# Fitting a helical minibinder to a nematode globin

The surface covered by this binder is mostly helical, with a methionine set among several glutamines, an arginine-bearing loop at one edge and an aspartate at another. It belongs to a globin domain-containing protein from Rhabditida, and the sequence shown may represent a single domain.

Target sequence: MVNVDLLKKHASQYKLTRDTAGEYHKQLFTLHPEIAKYYDAEDIDPDSIPKAQKFIMLGQQELQFFFRLPDVVDNERQWRSALSSFKETFGDNNVPMSEFNKVTDAFLAAMQKNAGGVTPEQKKEWEELLAKAYADMKTWGWY

The 63-residue starting binder: MSKKEERMAIVLSLIAYYLKHPELFSDEETKYLYEAIDNNFSDDDELYEKLKKVLERVKRLLQ

Folding the sequences together gives this model.
Amino acid sequence: MVNVDLLKKHASQYKLTRDTAGEYHKQLFTLHPEIAKYYDAEDIDPDSIPKAQKFIMLGQQELQFFFRLPDVVDNERQWRSALSSFKETFGDNNVPMSEFNKVTDAFLAAMQKNAGGVTPEQKKEWEELLAKAYADMKTWGWY
Amino acid sequence: MSKKEERMAIVLSLIAYYLKHPELFSDEETKYLYEAIDNNFSDDDELYEKLKKVLERVKRLLQ
Repeated sequence: MVNVDLLKKHASQYKLTRDTAGEYHKQLFTLHPEIAKYYDAEDIDPDSIPKAQKFIMLGQQELQFFFRLPDVVDNERQWRSALSSFKETFGDNNVPMSEFNKVTDAFLAAMQKNAGGVTPEQKKEWEELLAKAYADMKTWGWY
Repeated sequence: MSKKEERMAIVLSLIAYYLKHPELFSDEETKYLYEAIDNNFSDDDELYEKLKKVLERVKRLLQ
């Protein structure tokens, strides 16, 4: 169903370094400014986010979670475990699980910038994968 | 577990500790984390021995 090989390849194109790790949160706060309050970033210019040590480290953690999802979606136990780790990270920052519906466009914007762009097929397959993640977490009662 | 997977697990564990307890990490230890990230967890025995020592120390302090 989800084209796992396409998404694995696309994730491998993101050169994840200290210079690119913060891009996801920059995009998240640009596209969804209301989320910034959970990260104490309401008064921070999103363009400054990739330079902040907190968001370099948190971005490394979050992007690695996104990149793991295609690897585990076909194994129910590993899939649930990966999403559990994702949920734990939001819980550590007091982010309500309902806010996960806002991550997809921010993630795709980061991929557009740092993974060589996003084709319509890549966009569709990532949206399908993340929609499955949200639906499964809702089924499990996590929000 | 491959050696790269082991190195990635060490760095990700340290990042998780850093995010909760940044005060336990020196500037030099934070630099080691950046080096591991920038090198895509590549093989560097000296770096990863330093990172393992940091992980052991932080775990002991938080017991």

The binder's first helix presents Leu12, Ile15, Tyr18, Leu19 and Lys20 to the target, and its second presents Leu33, Tyr34, Ile37 and Asp38. All structures and effects on binding are computational predictions that no experiment has tested.

Each candidate carries one replacement in the binder and is compared with the template, the best design so far.

## The second helix and the target's loop

The first candidate is Thr30Ile, at a threonine that only grazes target Gln53 and Met57. It is disfavored by the calculation. The model cannot place this binder reliably, so there are no new contacts to explain the result, and the starting design remains the template.

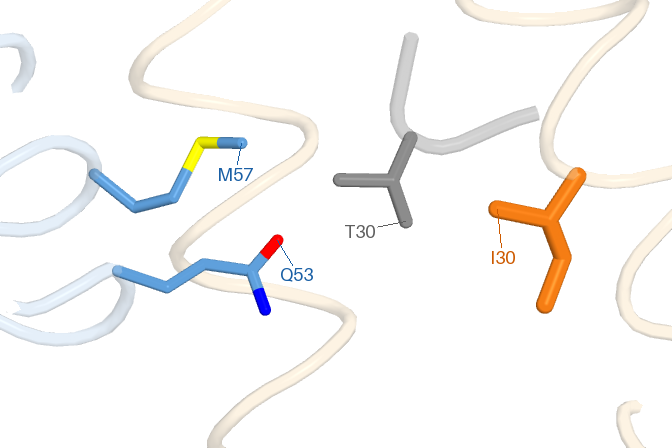
Thr30Ile laid onto the template's pose near target Gln53 and Met57, with the old side chain in gray, the new one in orange and target residues in blue. These views use one predicted model apiece and draw its polar contacts as dashes; the text goes by what most predictions agree on, which may be fewer bonds.

Asp38Met replaces an aspartate that lies against target Arg18, forming a salt bridge with its side chain and a hydrogen bond with its backbone. The replacement is predicted to destabilize the complex. No dependable arrangement emerges, but methionine lacks the carboxylate behind both polar interactions, which is a likely cause.

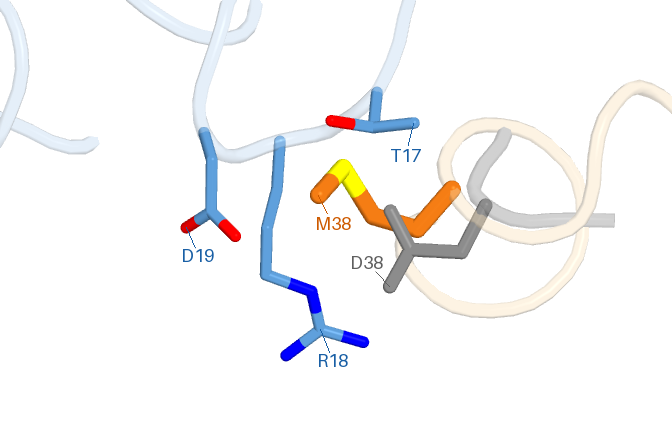
Asp38Met laid onto the template's pose, beside target Thr17, Arg18 and Asp19.

Tyr34Glu exchanges a ring that touches target Arg18, Gln53, Ile56 and Met57 for an acidic side chain. The calculation rates the two designs about equally, and the template keeps tyrosine. The candidate's position on the target is uncertain, so it is unclear why losing such broad contact costs so little.

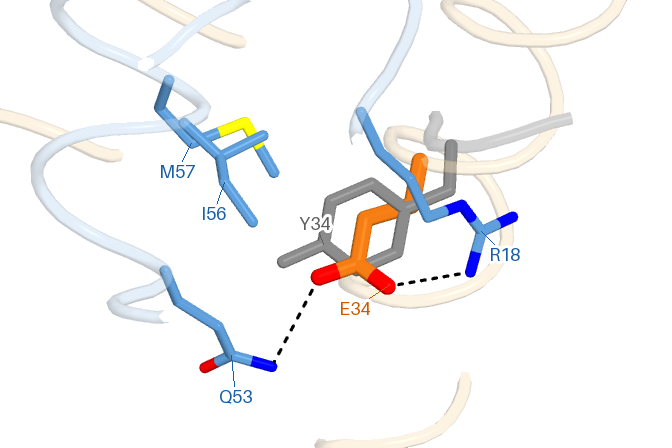
Tyr34Glu with target Arg18, Gln53, Ile56 and Met57.

Leu33Gly removes a side chain that rests on target Met57. The calculation disfavors it and yields no trustworthy binding geometry. Glycine offers no side chain to the methionine and tends to loosen helices, and either effect could contribute.

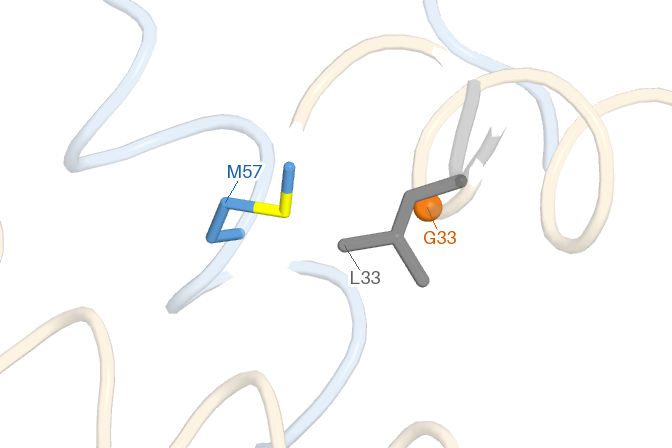
Leu33Gly beside target Met57.

In Ile37Asn, a polar amide takes the place of an isoleucine touching target Thr17 and Gln60. This is predicted to destabilize the complex, and the binder's placement is unresolved. Even polar residues have carbon atoms to pack against, and isoleucine probably covers these better than asparagine does.

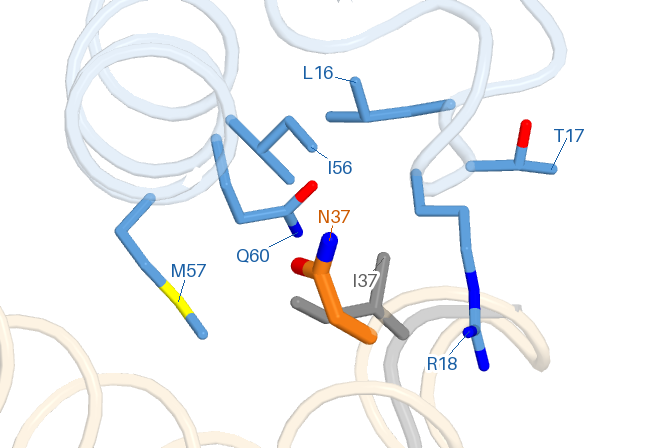
Ile37Asn laid onto the template's pose, among target residues including Thr17, Ile56 and Gln60.

## The glutamines of the target helix

Leu12Met, on the first helix, alters a leucine in contact with target Gln64. The modelled interface improves greatly. Met12 keeps that contact and also reaches target Gln61, probably because a longer, unbranched chain can lie along the glutamine side chains. Elsewhere, binder Tyr18 loses its hydrogen bond and packing with target Gln53, a loss the design evidently tolerates. This candidate becomes the template.

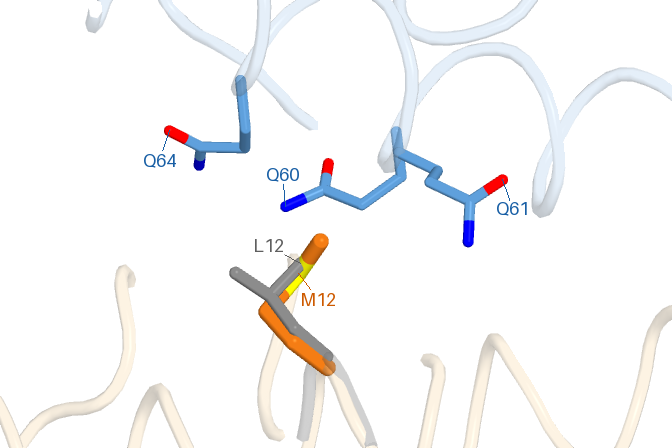
Leu12Met with target Gln60, Gln61 and Gln64.

## Beside target Arg18

Asp38Glu keeps the negative charge but lengthens the side chain that pairs with target Arg18 and bonds to its backbone. The candidate is strongly disfavored by the calculation. Glu38 still touches the arginine, yet the salt bridge and backbone hydrogen bond are gone, and a restored hydrogen bond from binder Tyr18 to target Gln53 does not compensate. The site appears to need a carboxylate at aspartate's shorter reach.

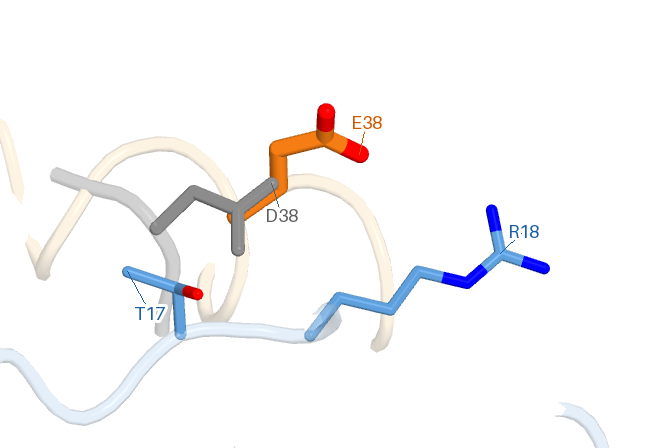
Asp38Glu beside target Thr17 and Arg18.

Asp38Tyr puts an aromatic ring in place of the same partner of target Arg18. A large destabilization is predicted, with no reliable docking arrangement. Tyrosine is bulky and uncharged, so the result fits the idea that both size and charge matter beside this loop.

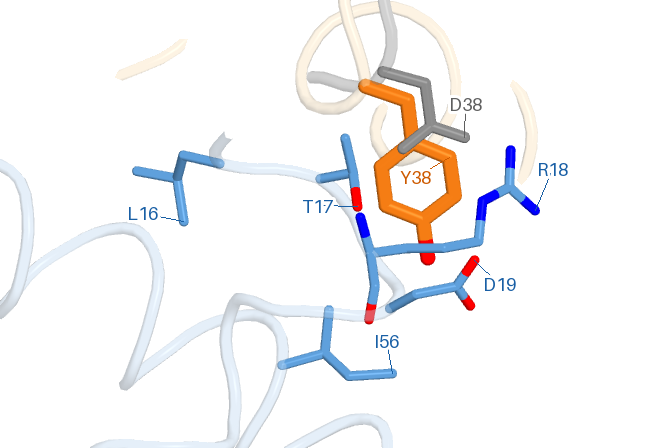
Asp38Tyr laid onto the template's pose, near the target loop from Leu16 to Asp19 and target Ile56.

## Around target Met57 and Gln53

Ile15Met changes a first-helix residue that sits against target Met57 and Gln60. The calculation disfavors it heavily. The new contacts cannot be read with confidence, though the compact, branched isoleucine may fill this space in a way that flexible methionine cannot. A side chain that suits position 12 need not suit the next helical turn.

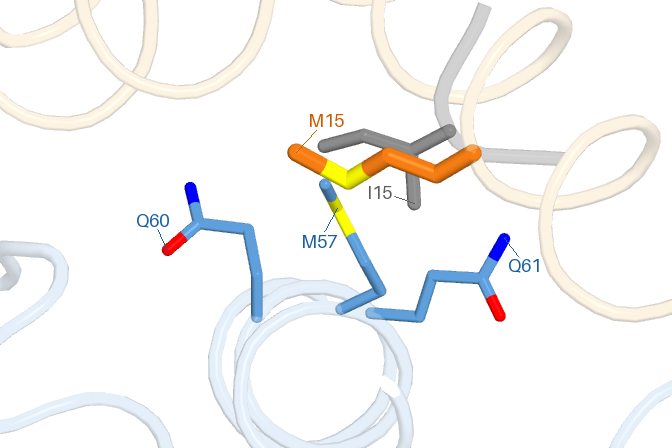
Ile15Met with target Met57, Gln60 and Gln61.

Thr30Glu brings a charge to the position where threonine skims target Gln53 and Met57. The modelled interface deteriorates sharply. Glu30 and binder Tyr18 both gain hydrogen bonds to target Gln53, while binder Tyr34 loses the one it makes in this template. The new bonds may not repay that loss and the cost of partly removing a carboxylate from water.

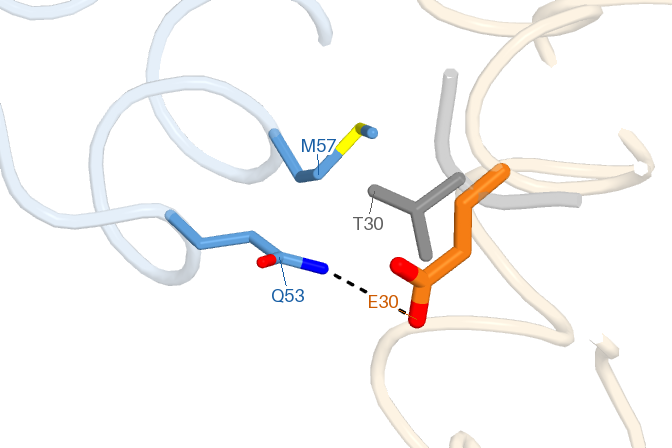
Thr30Glu near target Gln53 and Met57.

Leu19Phe enlarges a side chain that meets target Met57 and Leu58. It is predicted to destabilize the complex substantially, and the model settles on no convincing placement. Both residues are hydrophobic, so the likelier problem is shape: a rigid ring may not fit where leucine does.

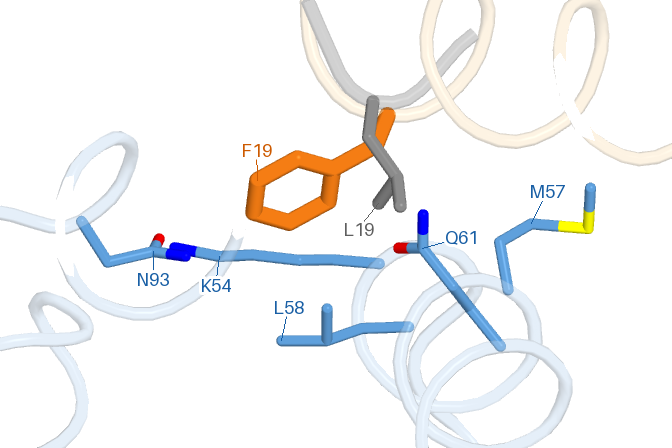
Leu19Phe among target Lys54, Met57, Leu58, Gln61 and Asn93.

Leu33Ile moves the branch point of a side chain touching target Met57 without changing its volume. This candidate is favored by the calculation. Ile33 retains the methionine contact, while binder Thr30 now presses against target Met57 and hydrogen-bonds to Gln53, and binder Tyr18 regains its packing with that glutamine. The salt bridge from binder Lys20 to target Asp92 is lost. The benefit may come from a closer seating of the neighbors, and Ile33 joins Met12 in the template.

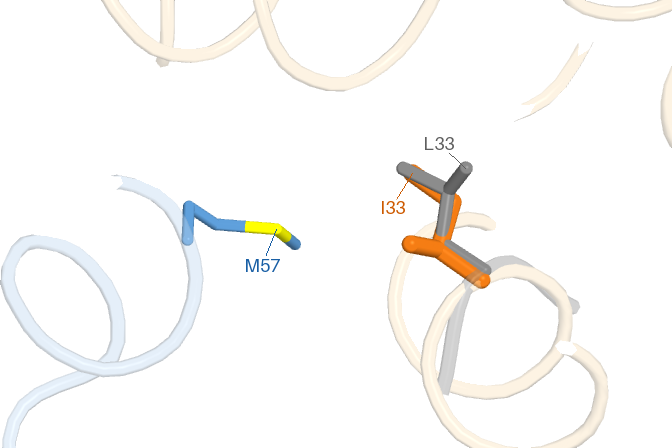
Leu33Ile beside target Met57.

Tyr18Glu replaces the ring that now lies against target Gln53 and Met57. The modelled interface deteriorates markedly. Glu18 hydrogen-bonds to the glutamine and still touches the methionine, and the salt bridge of binder Lys20 returns. However, binder Thr30 loses its hydrogen bond and methionine contact, and binder Tyr34 loses its packing against target Gln53. The ring probably supports the surrounding fit in a way that a charged chain cannot.

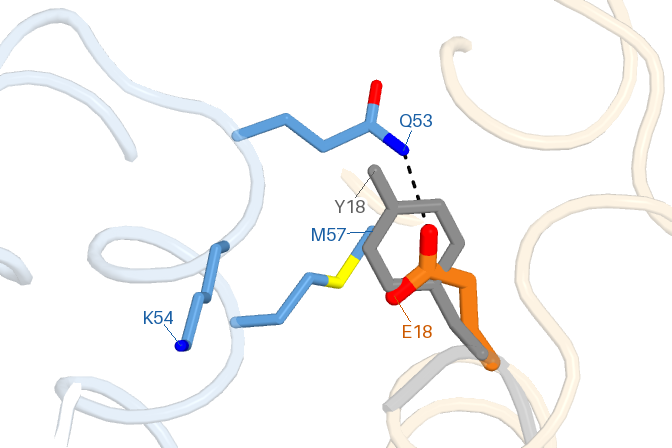
Tyr18Glu with target Gln53, Lys54 and Met57.

Thr30Ile is next made on the current template, where the threonine hydrogen-bonds to target Gln53 and contacts Met57. Here it is predicted to stabilize the complex. Ile30 gives up those interactions for nonpolar contact with the glutamine. Binder Tyr34 loses its packing there, and binder Lys20 again pairs with target Asp92.

The same replacement is disfavored in the starting design, so its value depends on Met12, Ile33 or both. Nearby Ile33 is a plausible influence, but no candidate separates the two. Ile30 is carried forward.

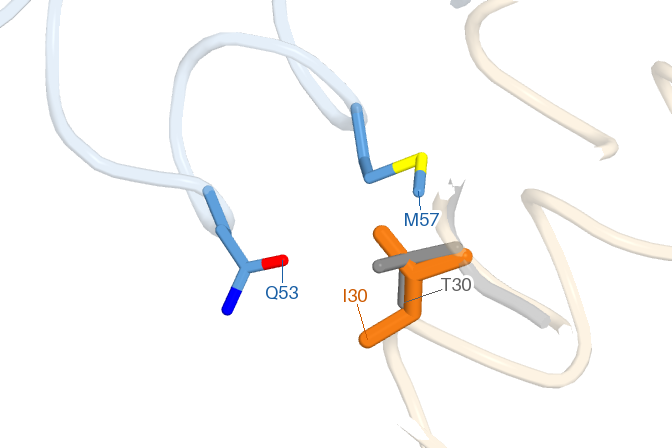
Thr30Ile with target Gln53 and Met57.

## Along target Gln60, Gln61 and Gln64

Met12Leu restores the starting residue where methionine now touches target Gln60, Gln61 and Gln64. The calculation disfavors the reversal. Leucine makes only glancing contact with target Gln60 and Gln64, which supports the inference that methionine's reach is what matters. The template keeps Met12.

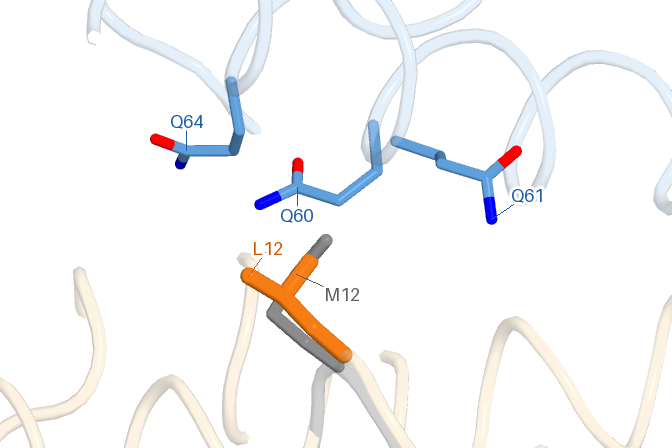
Met12Leu alongside target Gln60, Gln61 and Gln64.

## The side chains facing target Gln53

Ile30Gln substitutes an amide for the isoleucine resting against target Gln53. The predicted destabilization is large. Gln30 and binder Tyr18 form hydrogen bonds to that glutamine, binder Tyr34 loses its own, and binder Met12 slips from target Gln64. The pattern resembles that of Thr30Glu, suggesting that a long polar side chain here disturbs the fit even without a charge.

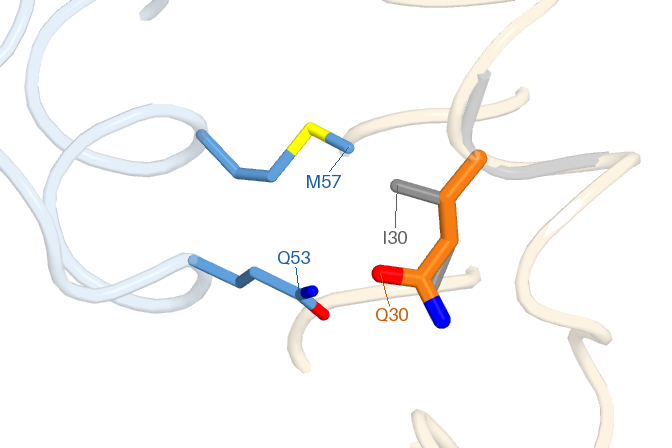
Ile30Gln near target Gln53 and Met57.

Tyr18Phe removes the hydroxyl from a ring that touches target Met57 in this template. The modelled interface is about as good as before, and tyrosine stays. Phe18 contacts both target Met57 and Gln53, while binder Tyr34 loses its hydrogen bond to the latter. Together with Tyr18Glu, this suggests that the ring matters more than its hydroxyl.

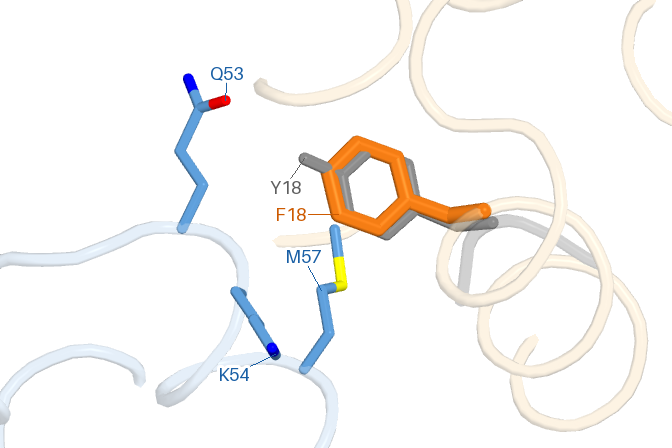
Tyr18Phe with target Gln53, Lys54 and Met57.

Ile30Tyr sets an aromatic side chain where isoleucine meets target Gln53. It is strongly disfavored by the calculation. Tyr30 touches the same glutamine, so the contacts do not explain the difference, although the ring may be too bulky for the site.

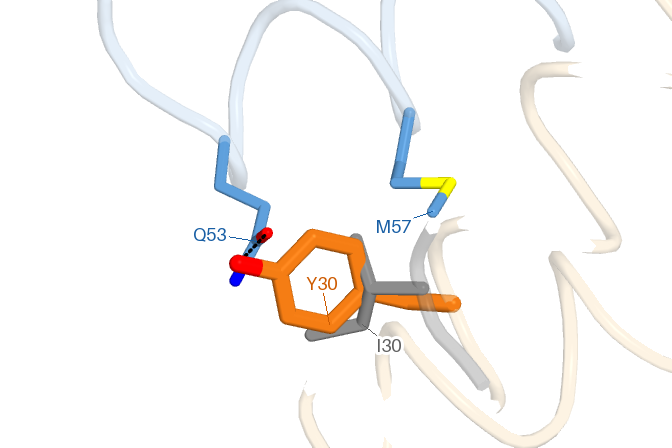
Ile30Tyr near target Gln53 and Met57.

## The interface as a whole

The best design of the series combines Leu12Met, Thr30Ile and Leu33Ile. The calculation strongly favors it over the starting binder, and its interface is modelled with confidence.

Final sequence: MSKKEERMAIVMSLIAYYLKHPELFSDEEIKYIYEAIDNNFSDDDELYEKLKKVLERVKRLLQ

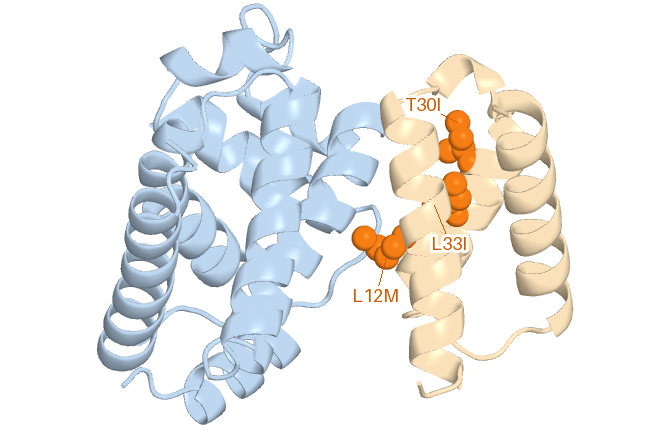
The final complex, with the target in pale blue, the binder in pale orange and the side chains that differ from the start as orange spheres.

The predictions favor a binder that surrounds target Met57 with well-fitted hydrophobic groups: isoleucine at binder positions 15 and 33, leucine at 19, and tyrosine or phenylalanine at 18. Binder Tyr34 also covers this patch and hydrogen-bonds to target Gln53, though the neutral result with glutamate leaves its importance uncertain.

Against the target's glutamines, the favored side chains are largely nonpolar. Methionine at binder position 12 gives the largest predicted gain, isoleucine is preferred to asparagine at 37, and isoleucine suits 30 once Met12 and Ile33 are present. The clearest polar preference is for binder Asp38 opposite target Arg18. Binder Lys20 pairs with target Asp92, but that bridge comes and goes without tracking the outcomes.

The predictions argue against longer or uncharged side chains at binder position 38, glycine at 33, methionine at 15 and aromatic rings at 19 or 30. They also disfavor trading nonpolar contact for a long polar side chain at 18 or 30, even when it gains a hydrogen bond to target Gln53.